Designing a nanobody against YhcO

The target was the uncharacterized protein YhcO from Escherichia coli O157:H7: MNIYTFDFDEIESQEDFYRDFSQTFGLAKDKVRDLDSLWDVLMNDVLPLPLEIEFVHLGEKTRRRFGALILLFDEAEEELEGHLRFNVRH

The starting nanobody, numbered sequentially along its chain, was: EVQVVESGGGLVQPGGSLRLSCAASGFPPGVRMGLMGWYRQAPGNQHERVAIISISGTTAYPDSVKGRFTISRDNAKNTGYLQMNSLKSEDTAVYYCATVLISPSGDSYVYWGQGTQVTVSS

Predicted complex (target, then binder):
Amino acid sequence: MNIYTFDFDEIESQEDFYRDFSQTFGLAKDKVRDLDSLWDVLMNDVLPLPLEIEFVHLGEKTRRRFGALILLFDEAEEELEGHLRFNVRH
Amino acid sequence: EVQVVESGGGLVQPGGSLRLSCAASGFPPGVRMGLMGWYRQAPGNQHERVAIISISGTTAYPDSVKGRFTISRDNAKNTGYLQMNSLKSEDTAVYYCATVLISPSGDSYVYWGQGTQVTVSS
């Protein structure tokens, strides 16, 4: 299972995350630009499952800023029954 | 200001149906409704996801409601719906609408409604 790590010392905004996510998975510009388009990508067999998404360096303020993103990955992990795994590390 | 309001709850017999509505309004200029979903909580239980739908219509449901519940939306009215069929006593809960609002910059914010009670009982 491939693990894809996103470093929140380097990611400051939701836009930064979408850009880094798109580069990581070779997605076209504007394919992922908000939570709505991210959900579509996660649910529609676009990514090479099974895989793991790992968020690192999530401090207290960063967790609050990216709370909706974290929730979305938790929901996707549940829906995809572990074929997408999601982990958060300090 | 932004309001998210559920309606359509009530008392229904087992095997019956209900349709919940979730209306979002009061958006600042340029803000649009993105993802929306329904969650429920029965007394003594944790919140359970019931349905999610994107602007494009991509849905997800847990096994507990698959085939019985259908989420839909009318994007022109900023309104989402949950059609609940073949209701069981286990479906008794307060149902909450959650909606993601997307700013012109692409920032997203989650807003929750106050909940509507659904009771399935003989």
């Amino acid at each position: 299972m491939n693990i894809y790590t996103f470093d929140f010392d380097e990611i400051e905004s939701q836009e930064d995350f979408y850009r880094d996510f798109s580069q990581t998975f070779g997605l076209a510009k504007d394919k992922v630009r908000d939570l709505d388009s991210l959900w579509d990508v996660l649910m529609n067999d676009v990514l090479p499952l099974p895989l793991e998404i790992e968020f690192v360096h999530l401090g207290e303020k960063t967790r609050r800023r990216f709370g909706a993103l974290i929730l979305l990955f938790d929901e996707a992990e549940e829906e995809l029954e572990g074929h997408l795994r999601f982990n958060v590390r300090h | 200001e932004v309001q998210v309001v559920e309606s359509g709850g009530g008392l229904v017999q087992p095997g019956g149906s209900l349709r919940l509505s979730c209306a979002a309004s009061g958006f600042p200029p340029g803000v649009r409704m993105g993802l929306m979903g329904w969650y429920r909580q029965a007394p003594g239980n944790q919140h359970e996801r019931v349905a999610i739908i994107s602007i494009s219509g991509t849905t997800a449901y847990p096994d507990s409601v698959k085939g019985r519940f259908t989420i839909s939306r009318d994007n022109a009215k900023n309104t989402g719906y949950l059609q609940m069929n073949s209701l069981k006593s286990e479906d008794t809960a307060v149902y909450y609408c959650a909606t993601v609002l997307i700013s012109p910059s692409g920032d997203s914010y989650v807003y929750w409604g106050q909940g509507t009670q659904v009771t399935v009982s003989s």

All structures and binding outcomes here came from computed predictions of the interface, not from measurement.

1. With arginine in place of Ile55 in CDR2 and threonine in place of Ile102 in CDR3, computed binding went up. Arg55 kept isoleucine's packing and backbone hydrogen bond with target Asp36, while Thr102 gave up the packing against target Asp34. A positive charge may have suited this acidic patch, but neither change was tested alone. This design became the current lead.

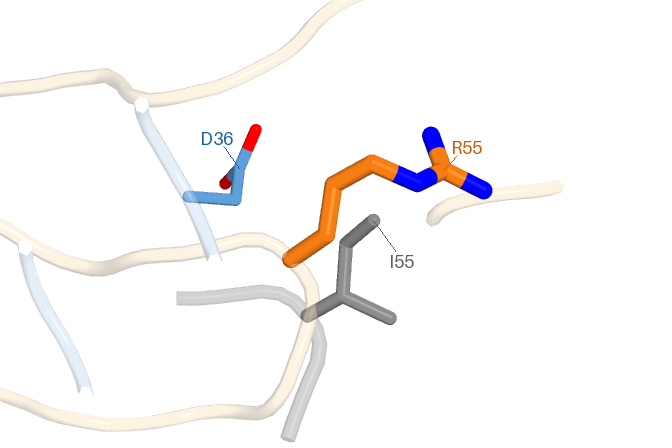
Arginine in place of Ile55 beside target Asp36, with the old side chain gray, the new one orange and the target blue. Only one of the repeated predictions is pictured each time, with dashes for its possible hydrogen bonds; the description keeps to bonds found in a majority of the models.

2. Histidine in place of Leu35 in CDR1, with methionine in place of Thr58 in CDR2, greatly reduced predicted binding. Binder Leu35 had rested against target Leu35, Asp36, Trp39 and Leu72. Thr58 had packed against target Trp39 and Met43 and hydrogen-bonded to Asp40. The altered nanobody could not be placed reliably, and either change could have been responsible.

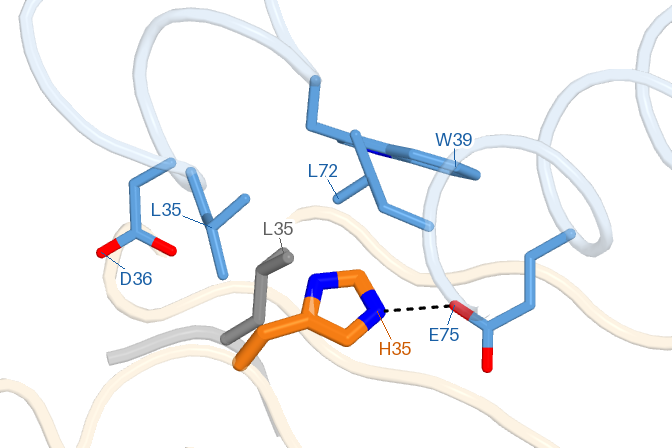
Histidine in place of binder Leu35, with target Leu35, Asp36, Trp39, Leu72 and Glu75.

3. Tyrosine in place of Arg32 in CDR1 was predicted to be advantageous. The arginine had no consistent partner in the current lead, whereas tyrosine hydrogen-bonded to target Asp34. Its rigid ring probably helped present a hydroxyl to the carboxylate. The change was carried forward.

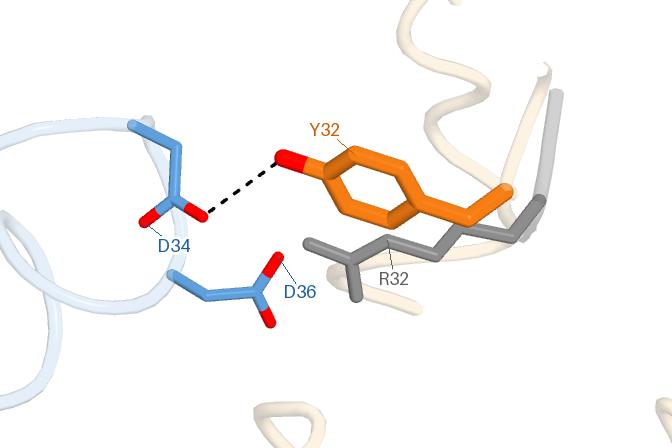
Tyrosine in place of Arg32, near target Asp34 and Asp36.

4. Glutamine in place of Ser108 in CDR3 sent computed binding down. Serine had hydrogen-bonded to target Gln14 and touched target Leu35. Glutamine bonded to target Tyr18 and packed more widely, but binder Tyr32 lost its hydrogen bond and binder Leu35 lost some packing. The longer side chain seemed to gain contacts at the expense of CDR1.

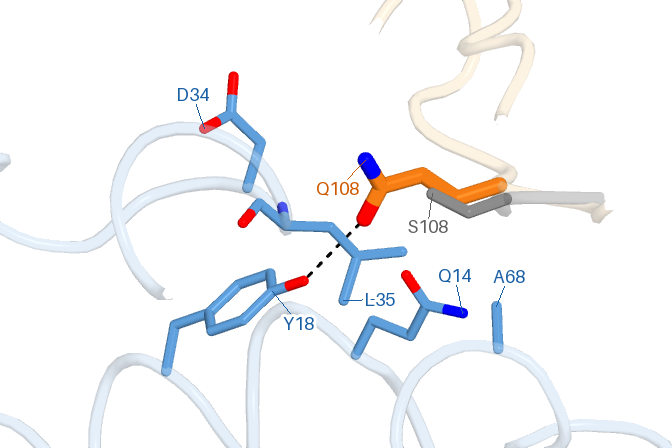
Glutamine in place of Ser108, with target Gln14, Tyr18, Asp34 and Leu35.

5. With tyrosine in place of Val110 in CDR3, predicted binding was reduced. Valine had lain against target Ala68 and Leu71, and tyrosine kept only Leu71. Although contacts appeared elsewhere, binder Leu35 and Tyr39 lost packing, suggesting that the ring was too bulky for this helical surface.

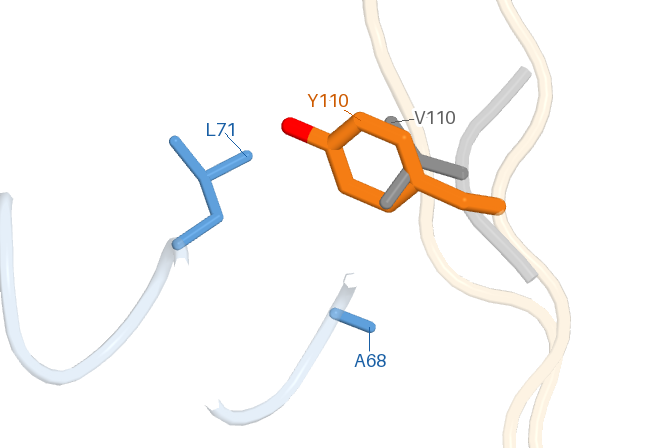
Tyrosine in place of Val110, beside target Ala68 and Leu71.

6. Histidine in place of Asp107 in CDR3 was predicted to be severely damaging. Aspartate had only grazed target Gln14. Histidine packed against it, while binder Ser54, Thr58 and Ser108 each lost an interaction. Losing the negative charge or adding a ring may have mattered, but the contacts did not explain so large a drop.

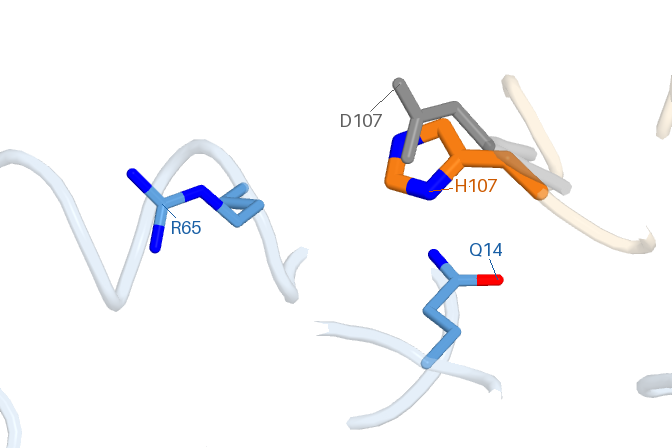
Histidine in place of Asp107, with target Gln14 and Arg65.

7. With threonine in place of binder Leu35, computed binding went down sharply. No dependable bound arrangement emerged. Threonine is shorter and more polar than leucine, so it probably could not fill the hydrophobic space among target Leu35, Trp39 and Leu72.

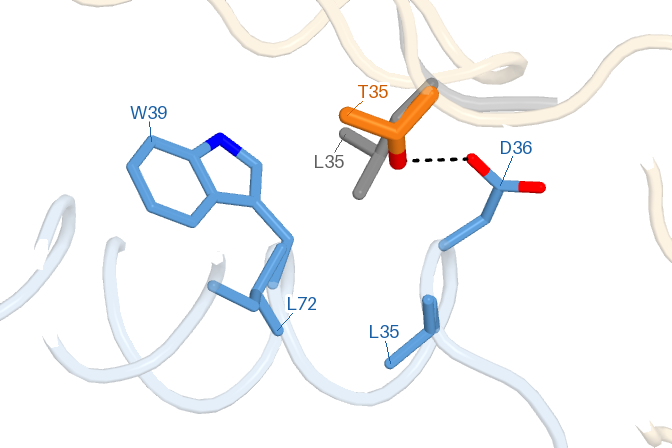
Threonine in place of binder Leu35, with target Leu35, Asp36, Trp39 and Leu72.

8. Phenylalanine in place of Thr58 and tyrosine in place of Ala60, both in CDR2, reduced predicted binding. Phe58 lost threonine's hydrogen bonds and packing, and merely brushed target Asp40. Tyr60 kept alanine's contacts with target Trp39 and Glu79, added a hydrogen bond to that tryptophan and reached target Met43. These gains apparently did not offset the losses, which included binder Tyr32's hydrogen bond.

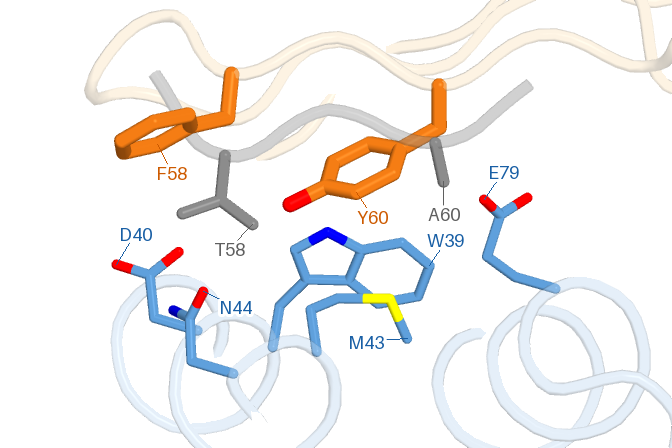
Phenylalanine in place of Thr58 and tyrosine in place of Ala60, with target Trp39, Asp40, Met43 and Glu79.

9. Isoleucine in place of Val110 was predicted to be damaging. It retained both target Ala68 and Leu71, but binder Ser54 lost its packing against target Asp36, and binder Ser108 its hydrogen bond. Together with the tyrosine result, this suggested little room for anything larger than valine.

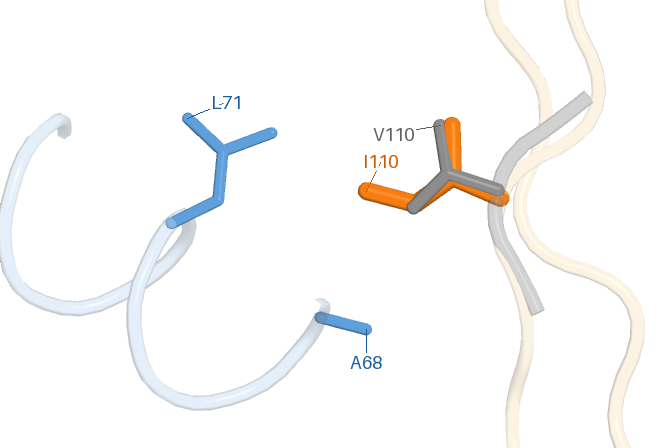
Isoleucine in place of Val110, beside target Ala68 and Leu71.

10. Isoleucine in place of Arg55, with glutamate in place of Asp107, left predicted binding essentially unchanged. Position 55 held target Asp36 as before. Glu107 reached further than aspartate and hydrogen-bonded to target Gln14, while binder Ser108 lost its own bond to that residue. Keeping the charge may explain why glutamate fared better than histidine, although the two changes could have offset each other. The current lead stayed.

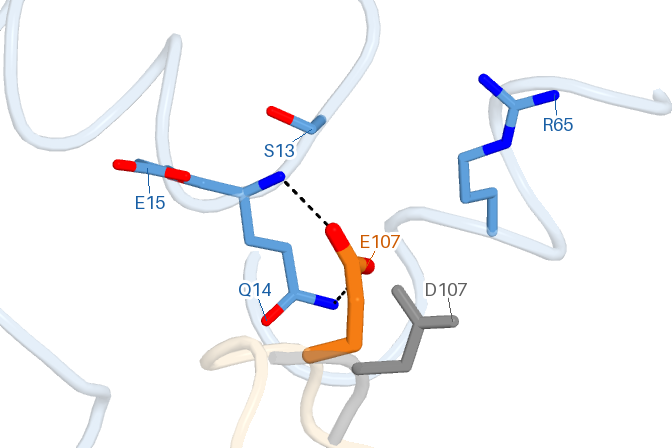
Glutamate in place of Asp107, with target Ser13, Gln14, Glu15 and Arg65.

11. With phenylalanine in place of Thr58 and methionine in place of Ser108, computed binding went down steeply. Both changes replaced a small hydroxyl-bearing residue with a large nonpolar one, removing groups able to bond to target Asp40 and Gln14. The modelled complex was too uncertain to show new contacts, and the two effects could not be separated.

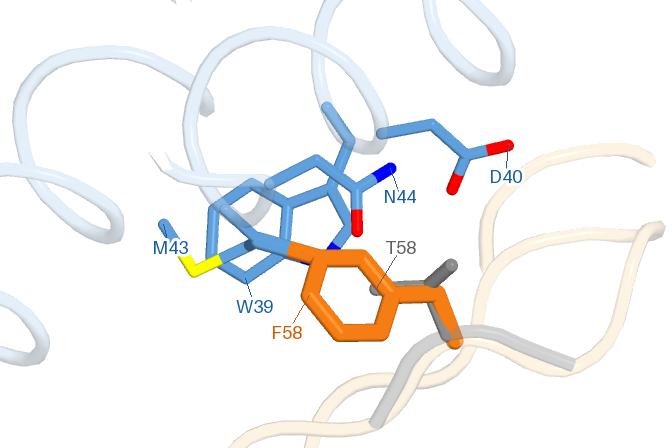
Phenylalanine in place of Thr58, near target Trp39, Asp40, Met43 and Asn44.

12. Asparagine in place of Thr58 greatly reduced predicted binding. It still hydrogen-bonded to target Asp40, but lost the backbone bond to target Trp39 and the packing against Trp39 and Met43. Binder Arg49 also lost its salt bridge to target Glu79. Polarity alone was apparently insufficient, since threonine also offers a methyl group to nonpolar neighbours.

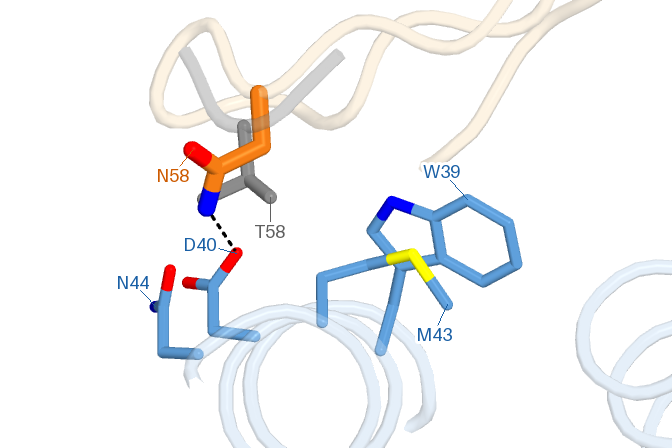
Asparagine in place of Thr58, near target Trp39, Asp40, Met43 and Asn44.

13. Methionine in place of binder Leu35 was predicted to be tolerated. It no longer touched target Leu72, but preserved the packing against target Leu35, Asp36 and Trp39 and the backbone bond to Asp36. A long hydrophobic side chain seemed to supply what threonine had lacked. With no clear gain, the current lead kept leucine.

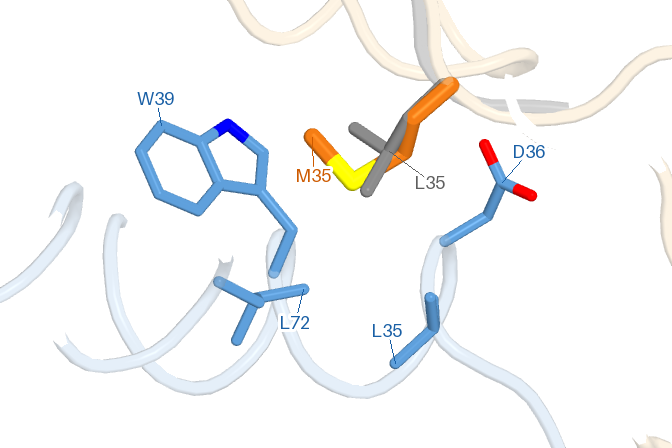
Methionine in place of binder Leu35, with target Leu35, Asp36, Trp39 and Leu72.

14. With threonine in place of Tyr32, computed binding went down. The hydrogen bond to target Asp34 disappeared, presumably because threonine's hydroxyl could not reach it. Binder Arg55 gained salt bridges to target Asp34 and Asp36, but binder Tyr39 and Ser54 lost packing.

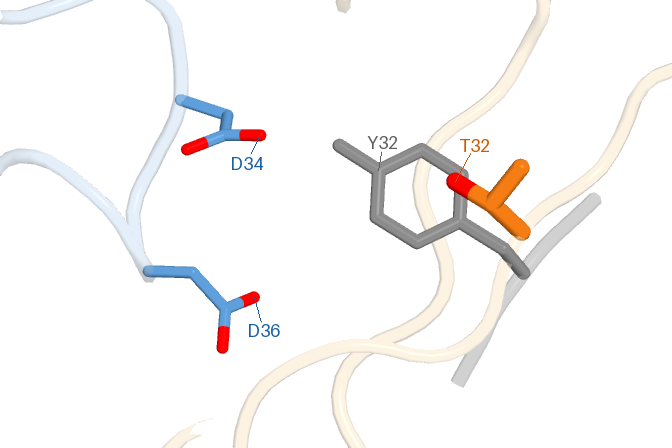
Threonine in place of Tyr32, near target Asp34 and Asp36.

15. Valine in place of Met36 in CDR1 improved predicted binding. Neither residue consistently touched the target, and binder Ser108 lost its bond to target Gln14, so the contacts did not explain the gain. An indirect effect on neighbouring binder Leu35 was one possibility. This design became the current lead.

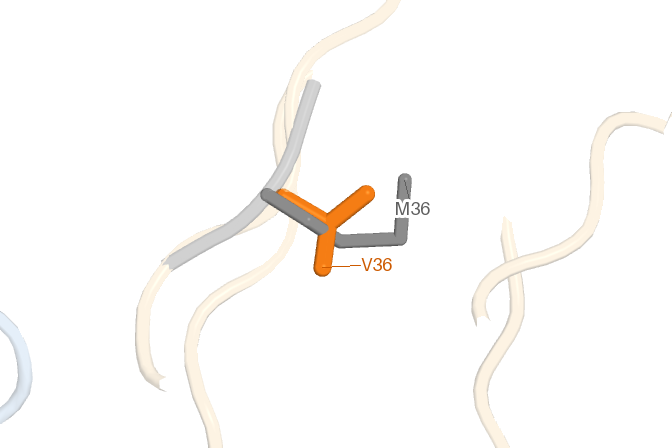
Valine in place of binder Met36, with no target residue near enough to be drawn.

16. Arginine in place of Ser56 in CDR2, with glutamine in place of Ser108, was predicted to be severely damaging. Arg56 turned serine's hydrogen bond with target Asp40 into a salt bridge, and Gln108 again bonded to target Tyr18. However, binder Tyr32 lost its bond to target Asp34, and binder Tyr39 its hold on target Glu75. The longer side chains may have shifted the interface, and neither was kept.

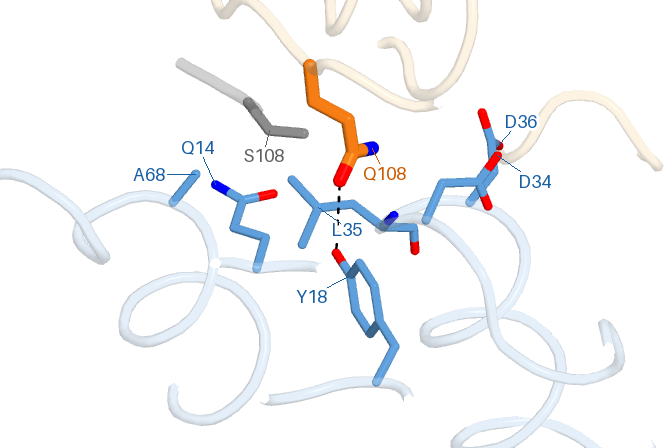
Glutamine in place of Ser108, with target Gln14, Tyr18, Asp34, Leu35 and Asp36.

The best overall was design 15, which combined Tyr32, Val36, Arg55 and Thr102. Its interface was confidently modelled, and its predicted binding was greatly improved over the start: EVQVVESGGGLVQPGGSLRLSCAASGFPPGVYMGLVGWYRQAPGNQHERVAIISRSGTTAYPDSVKGRFTISRDNAKNTGYLQMNSLKSEDTAVYYCATVLTSPSGDSYVYWGQGTQVTVSS

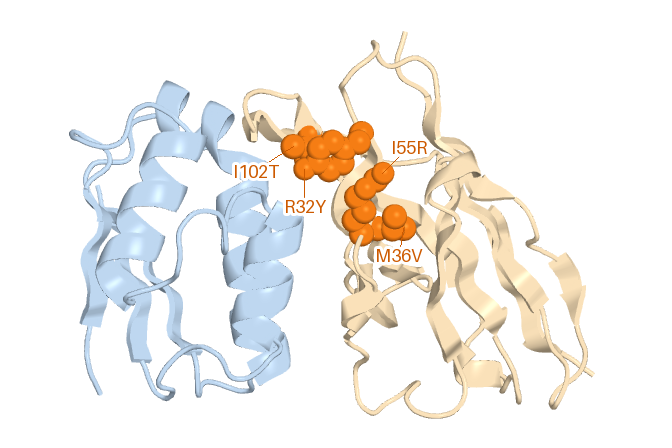
The whole final complex, with the target pale blue, the binder pale orange and side chains that differ from the start as orange spheres.

The predictions favored a close fit around target Leu35, Trp39 and Met43, with polar partners for the surrounding acids. Binder position 35 did best with leucine or methionine, and position 58 with threonine, which both packed and hydrogen-bonded. Tyrosine was preferred at 32, where it reached target Asp34, and valine at 110, against target Ala68 and Leu71. Binder Ser54 and Ser56 bonded to target Asp40, while framework Tyr39 and Arg49 engaged target Glu75, though none of these four was changed alone. Valine was also favored at binder position 36, without direct contact.

The predictions argued against a short polar residue at binder position 35, replacing Thr58, histidine instead of an acid at 107, and larger side chains at 108 or 110. Added bulk often made new contacts while established ones were lost, so the designs favored were those that preserved the existing CDR1 and CDR2 fit.